A glycine sits in the middle of one helix of this site, a residue without a side chain among long arginines and a glutamine. The target is an HNH endonuclease from Amycolatopsis, possibly a single domain, and the binder is a helical minibinder of 76 residues. All structures and binding outcomes here are computed, not measured.

Target sequence: MGLSTYNGFSGAQRERVQSWLTREFAAGRIERPTQCESCGQNEGVIDAHHENYDEPTSFVGLCVICHLALHCRFRNTEGFLEYRRRVAEGYQHPAVLDRRTALGELQRTVMKGVFPGRVRPDAPGATFLDSLRVPQPAQLW

Starting binder: QSREELYRLGRRRLARDPRLKEKIEKMERLVRSGASKEELDAAAEEFLEAYAKMEDYTEDSEDAAMDIVFTLFASQ

Predicted complex (target, then binder):
């Protein structure tokens, strides 16, 4: 079993787009993201995130924590909204260099309210995150 | 896919590892018994620590782990 459904897009479509994009990055035909477009972080792992897999070249760069927090919005909407508010105020989580630890860091942040990072008042904030659809908290699709 | 189906699939995937199975079962017992938030958070930390060390880690393990932890606690 591969990737699960996200934002109404099947795991199969997500896998095809990610495989294609990985090849484009490796060939140098598309430039890899190097900075989180949400919190401004440029250290650690930066993912290419799609809201619409029908547009494979329309991705945003997100650090692992922002990326997982965004995926969390369908599972823990209140925690995501608190995380988003903090990012809008300049919050930046410590860089995650080992992806395996990212969910533990997210759990401490989103579910326990522990924000170990720093606030950079001049960071760009979470404009991308503010435009996202936020579901009713009691429902998954 | 319903939340219940996503949980079931993630659980099946990760419970193949006996250490993860034990931690998942602990979280499930705590939820059923009405354990405190502090107890549930501690059990989630134990699960995620074991998850970070699993030998058969794959890219889809993140979705599975997220489905387990956040679905269980969303029912609070």
């Amino acid at each position: 079993m591969g990737l699960s459904t996200y934002n109404g897009f099947s795991g199969a479509q997500r896998e095809r787009v990610q495989s294609w994009l990985t090849r484009e990055f490796a060939a140098g035909r598309i430039e890899r993201p190097t900075q989180c477009e949400s919190c401004g972080q440029n250290e650690g792992v930066i993912d290419a995130h799609h809201e619409n897999y029908d547009e494979p070249t329309s991705f945003v760069g997100l650090c692992v924590i922002c990326h997982l927090a965004l995926h969390c919005r369908f599972r823990n909407t209140e925690g995501f909204l608190e995380y988003r508010r903090r990012v809008a105020e300049g919050y930046q989580h410590p860089a995650v260099l080992d992806r395996r630890t990212a969910l533990g860091e997210l759990q401490r942040t989103v579910m326990k309210g522990v924000f170990p990072g720093r606030v950079r008042p001049d960071a760009p904030g979470a404009t991308f995150l503010d435009s996202l659809r936020v579901p009713q908290p009691a429902q998954l699709w | 896919q319903s939340r219940e189906e996503l949980y079931r699939l993630g659980r099946r995937r990760l419970a193949r590892d006996p250490r993860l199975k034990e931690k998942i079962e602990k979280m499930e017992r705590l939820v059923r018994s009405g354990a405190s938030k502090e107890e549930l958070d501690a059990a989630a930390e134990e699960f995620l620590e074991a998850y970070a060390k699993m030998e058969d880690y794959t890219e889809d393990s993140e979705d599975a782990a997220m489905d387990i932890v956040f679905t269980l606690f969303a029912s609070q």

Each round makes one or more swaps in the reference, the best design so far, and compares the result with it.

## Round 1: position 41

Could D41M cost the binder some of its grip? No, the predicted grip tightens, and the variant becomes the reference. D41, in the binder's third helix, lies against target K112. Methionine touches both K112 and M111, although binder K37 loses its hydrogen bond to the M111 backbone. A flexible, nonpolar chain may suit this methionine and the lysine's hydrocarbon stem better than a short acid does.

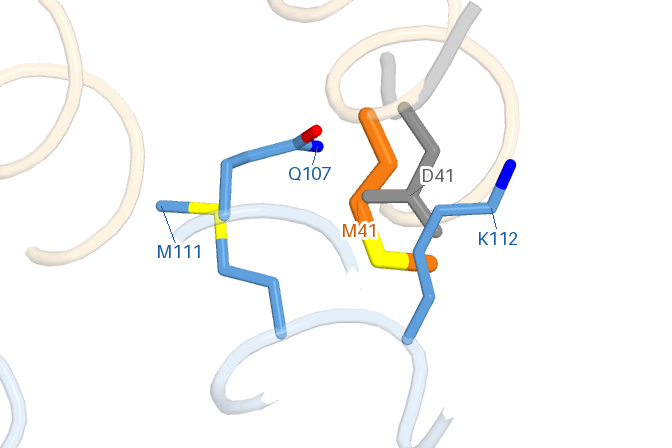
D41M beside target Q107, M111 and K112, with the old side chain gray, the new one orange and target residues blue. Here and below, any dashes link polar atoms that lie close in one sampled model; the text goes by what most predictions agree on, which may be fewer bonds.

## Round 2: positions 44 and 48

Does A44S+L48W strengthen binding? Yes, in the prediction, and both swaps carry forward. In the third helix, A44 only grazes target Q107, whereas serine hydrogen-bonds to it. Tryptophan keeps leucine's contacts with target L103, G104 and Q107 and adds another hydrogen bond to Q107. The glycine plausibly leaves room for its broad ring. Binder E45 also switches its salt bridge from target K112 to R108. This round cannot divide the credit.

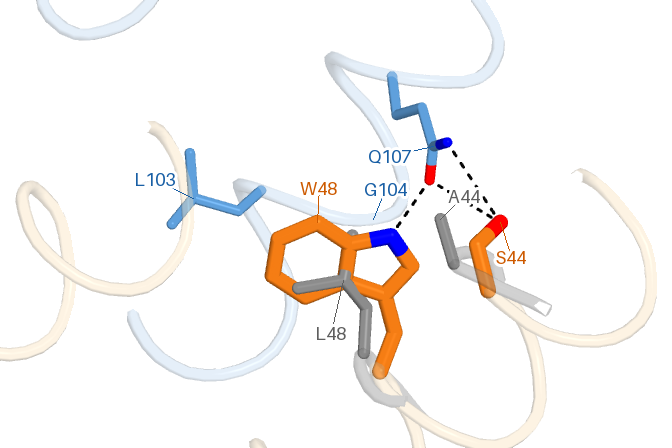
L48W and A44S with target L103, G104 and Q107.

## Round 3: positions 45, 52 and 66

Is E45K+A52F+M66R expected to raise or lower affinity? It is expected to lower it sharply, so the reference stays. In the reference, E45 pairs with target R108, A52 rests on R100, and fourth-helix M66 lies among H71, C72, R75 and L103. The variant has no reliable placement. New positive charges near arginines could repel, and phenylalanine could crowd, but no single swap can be blamed.

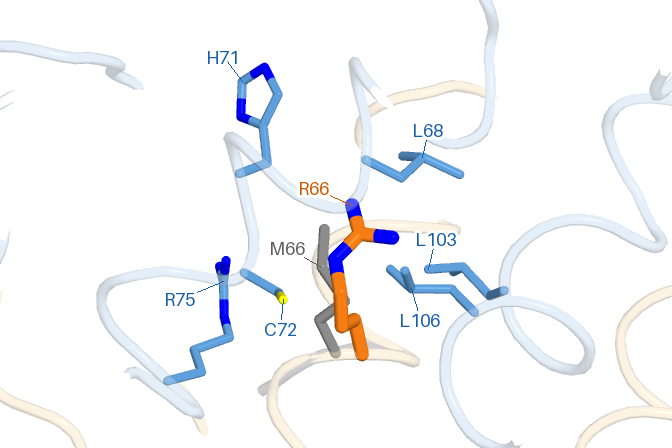
M66R, laid onto the earlier design's pose, among target L68, H71, C72, R75, L103 and L106.

## Round 4: positions 51 and 73

Might Y51R+F73W loosen the binder's hold? Yes, the modelled hold is far weaker, and neither swap is kept. Binder Y51 covers target L103, and F73 meets M111. Charge beside the leucine or extra bulk beside the methionine may be unwelcome, but the new complex is too uncertain to tell.

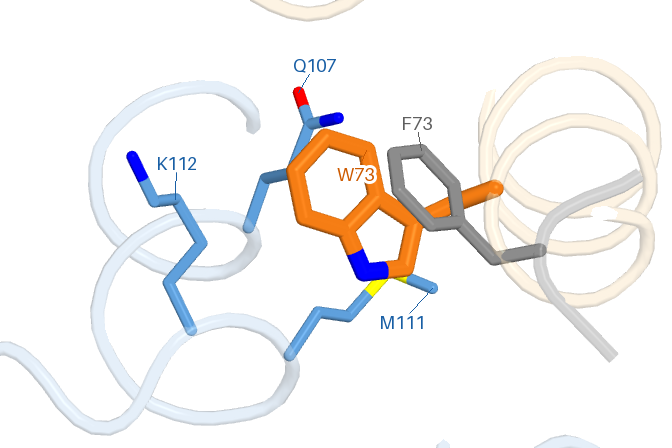
F73W near target Q107, M111 and K112.

## Round 5: position 62

Does E62L make binding stronger? No, predicted binding gets much weaker, and the swap is dropped. E62, in the fourth helix, touches target R99 and L103 and forms a salt bridge with R99. The leucine variant yields no trustworthy pose. Leucine cannot pair with a charge, which suggests that the bridge matters.

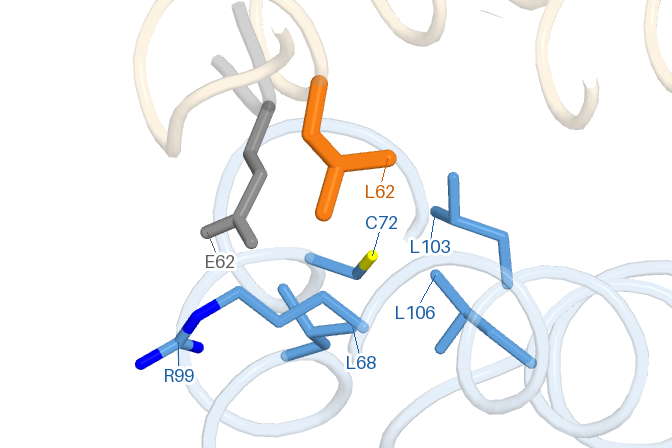
E62L with target L68, C72, R99, L103 and L106.

## Round 6: position 66

Should M66L enhance or reduce affinity? The calculation shows a large reduction, so methionine stays. M66 reaches target H71, C72, R75 and L103, while leucine keeps only R75 and L103. Both are hydrophobic, so the difference is probably shape: the unbranched chain extends where the branched one cannot.

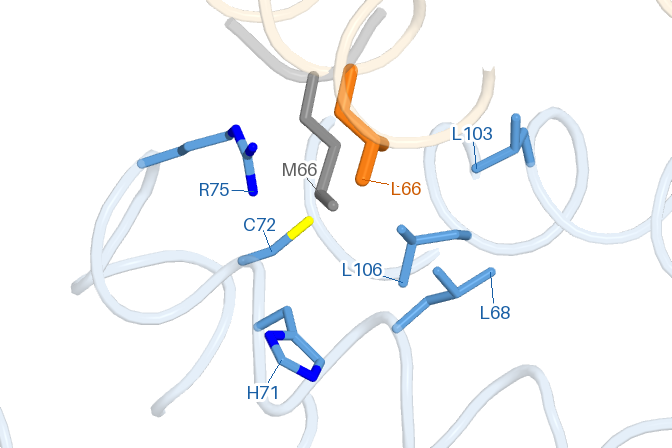
M66L among target L68, H71, C72, R75, L103 and L106.

## Round 7: position 59

Could E59D weaken the grip? No, the predicted grip stays about as before, and the reference is unchanged. Fourth-helix E59 leans on target L3, which the shorter aspartate hardly reaches. That contact appears to contribute little.

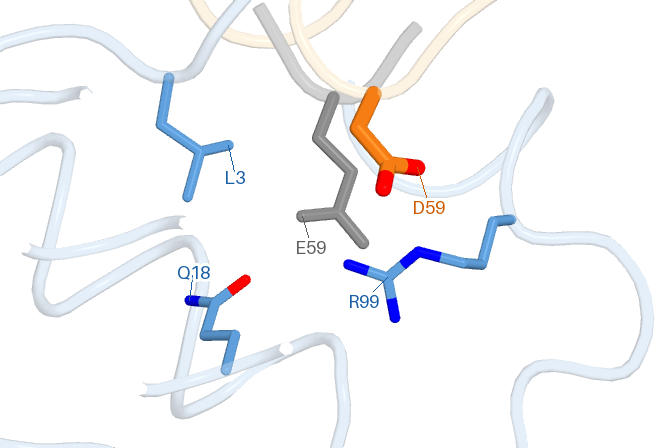
E59D near target L3, Q18 and R99.

## Round 8: positions 45 and 67

Does E45K+D67E improve binding? No, computed binding is far weaker, and both swaps are discarded. Binder E45 and D67 form salt bridges with target R108 and R75 respectively, and the variant cannot be placed with confidence. Charge reversal at 45 is a natural suspect, as in round 3, but the longer acid at 67 could also fit poorly.

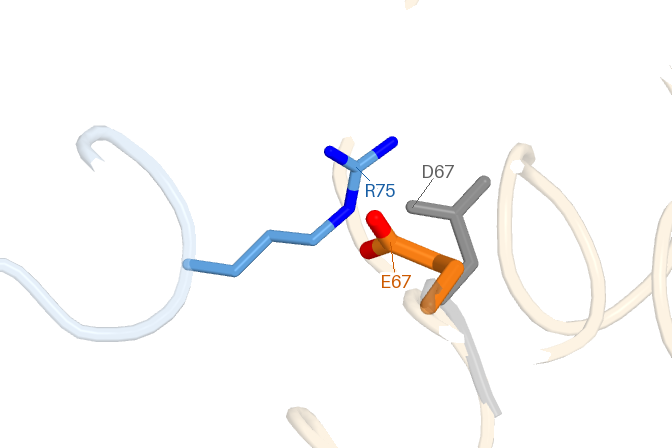
D67E, laid onto the earlier design's pose, beside target R75.

## Round 9: positions 3, 52 and 53

Which way is R3E+A52L+K53I expected to move affinity? Steeply down, so the reference stands. R3, in the binder's first helix, hydrogen-bonds to the backbone of target F74. Binder A52 sits against target R100 and bonds to it through its own backbone, while K53 merely brushes it. No dependable pose emerges. Crowding at 52 is possible, but the other swaps confound that reading.

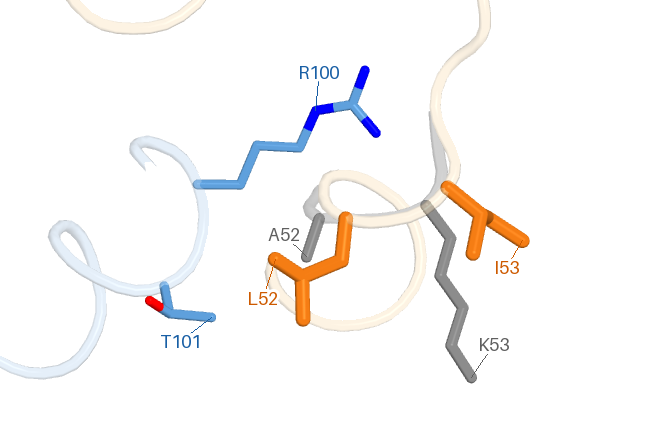
A52L and K53I beside target R100 and T101.

## Round 10: position 48

Could W48F cost some grip? Yes, the predicted grip loosens, and tryptophan is retained. Phenylalanine still covers target L103, G104 and Q107, but lacks the ring NH that can hydrogen-bond to Q107. Binder E45 also shifts from target R108 back to K112. An aromatic ring alone seems not to replace tryptophan.

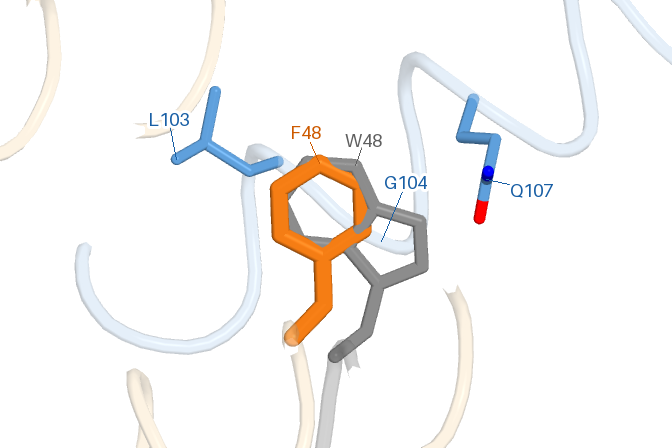
W48F over target L103, G104 and Q107.

## Round 11: position 59

Does E59Y strengthen binding? Yes, it is predicted to, and this variant is the new reference. Glutamate touches target L3, whereas tyrosine lies against R99. Aromatic rings pack well on arginine, which may supply something neither acid offers at this position.

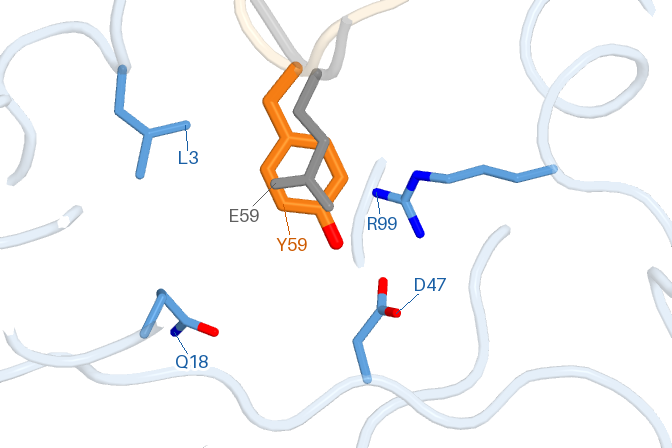
E59Y with target L3, Q18, D47 and R99.

## Round 12: positions 2, 4 and 75

Is S2T+E4L+S75L expected to enhance or reduce affinity? It is expected to enhance it, and all three swaps join the reference. The old residues, near the binder's two ends, make no lasting target contact. All three replacements pack on W141, the target's last residue, and binder L4 forms a backbone-to-backbone hydrogen bond with target L140. The added nonpolar surface probably cradles the tryptophan, though no swap is tested alone.

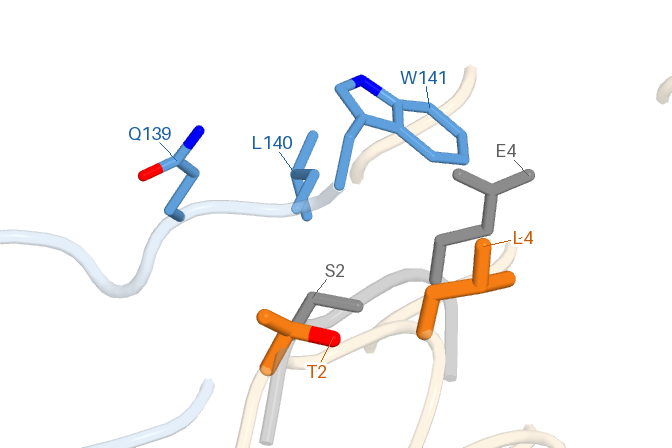
E4L and S2T beside target Q139, L140 and W141.

## Round 13: positions 3 and 63

Might R3I+D63S loosen the hold? No, the modelled hold is about the same, and the reference remains. Binder R3 touches target R75, Q139 and L140 and hydrogen-bonds to the backbones of the first two, while isoleucine only skims this area. Serine gives up binder D63's hydrogen bond to target S4 and salt bridge with R75. The contacts do not explain why these losses cost so little.

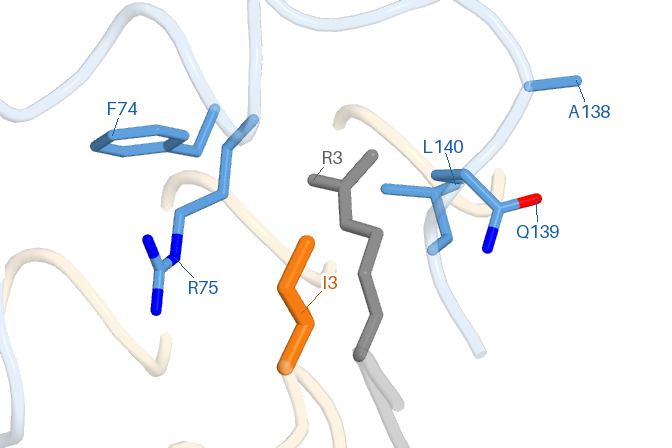
R3I near target F74, R75, A138, Q139 and L140.

## Round 14: positions 3 and 51

Does R3Y+Y51N tighten binding? No, predicted binding weakens greatly, and the pair is set aside. Tyrosine at 3 preserves the hydrogen bonds to the target's R75 and Q139 backbones. The small, polar N51 loses Y51's contact with target L103, and binder E45 and D63 lose their salt bridges. Uncovering L103 is a plausible cause, but it is not isolated.

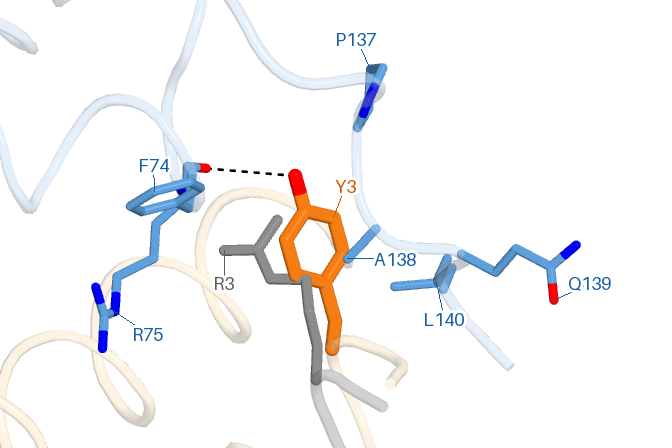
R3Y with target F74, R75, P137, A138, Q139 and L140.

## Round 15: position 48

Should W48L raise or lower affinity? Computed affinity falls a long way, so tryptophan stays. Leucine still meets target L103, G104 and Q107, but the hydrogen bond to Q107 disappears, and binder E45 again trades R108 for K112. Since S44 remains, this result supports a role for tryptophan itself in round 2, probably through both its breadth and its NH.

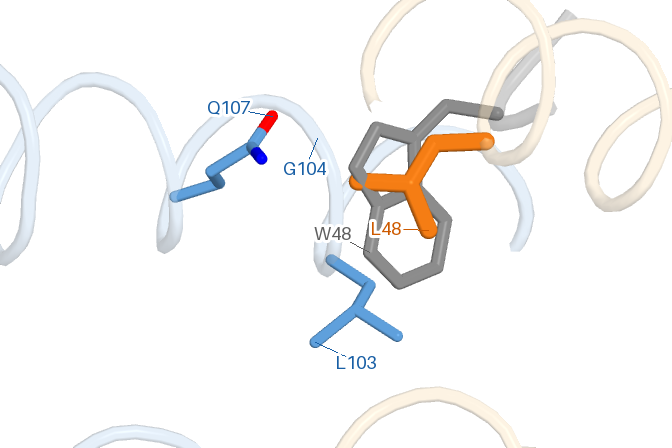
W48L over target L103, G104 and Q107.

## Round 16: positions 3, 54 and 57

Could R3K+M54Y+Y57F cost the binder grip? Yes, the predicted loss is large, and none of the swaps is adopted. Lysine makes only glancing contacts in place of binder R3's bonds. In the loop after the third helix, Y54 keeps M54's backbone bond to target R100, but neighboring A52 loses its own. F57 still touches target R99 and R100, yet has no hydroxyl to keep Y57's hydrogen bond to R99. Round 13 tolerates losing R3, which points tentatively to the loop.

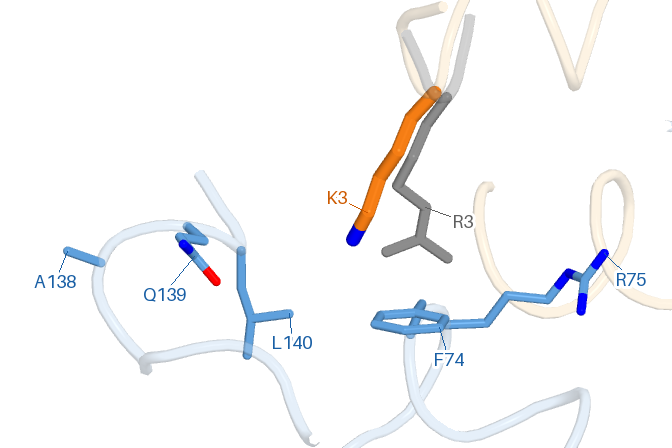
R3K near target F74, R75, A138, Q139 and L140.

## What the target wants

The best design comes from round 12. It carries S2T+E4L+D41M+A44S+L48W+E59Y+S75L and is predicted to bind far better than the start, with a confidently modelled interface.

Its sequence: QTRLELYRLGRRRLARDPRLKEKIEKMERLVRSGASKEELMAASEEFWEAYAKMEDYTYDSEDAAMDIVFTLFALQ

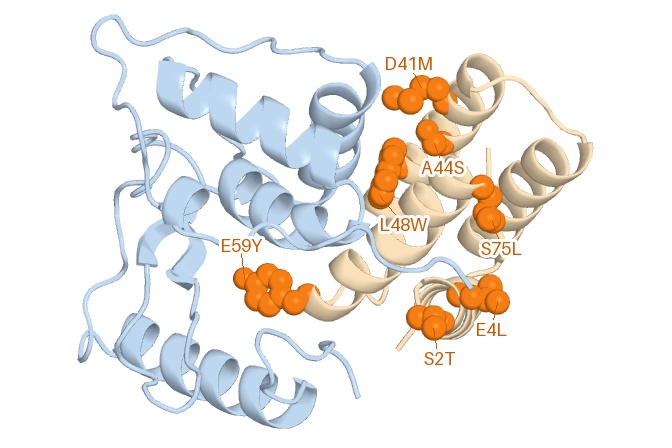
The whole final complex, with the target pale blue, the binder pale orange and side chains that differ from the start as orange spheres.

Single swaps give the firmest guidance. The predictions favor tryptophan at binder position 48, covering target G104 and bonding to Q107, and an unbranched methionine at 66, reaching toward C72. They favor glutamate at 62 and tyrosine at 59 around target R99, and methionine at 41 beside K112.

Grouped swaps lend looser support to serine at 44 facing Q107, and to threonine at 2 with leucines at 4 and 75 around W141. They also favor keeping the acids at 45 and 67 opposite R108 and R75, a small residue at 52, and the existing aromatics at 51, 57 and 73.

The predictions argue against smaller side chains at 48 and leucine at 62 or 66. Less certainly, they argue against adding positive charge opposite this arginine-rich surface.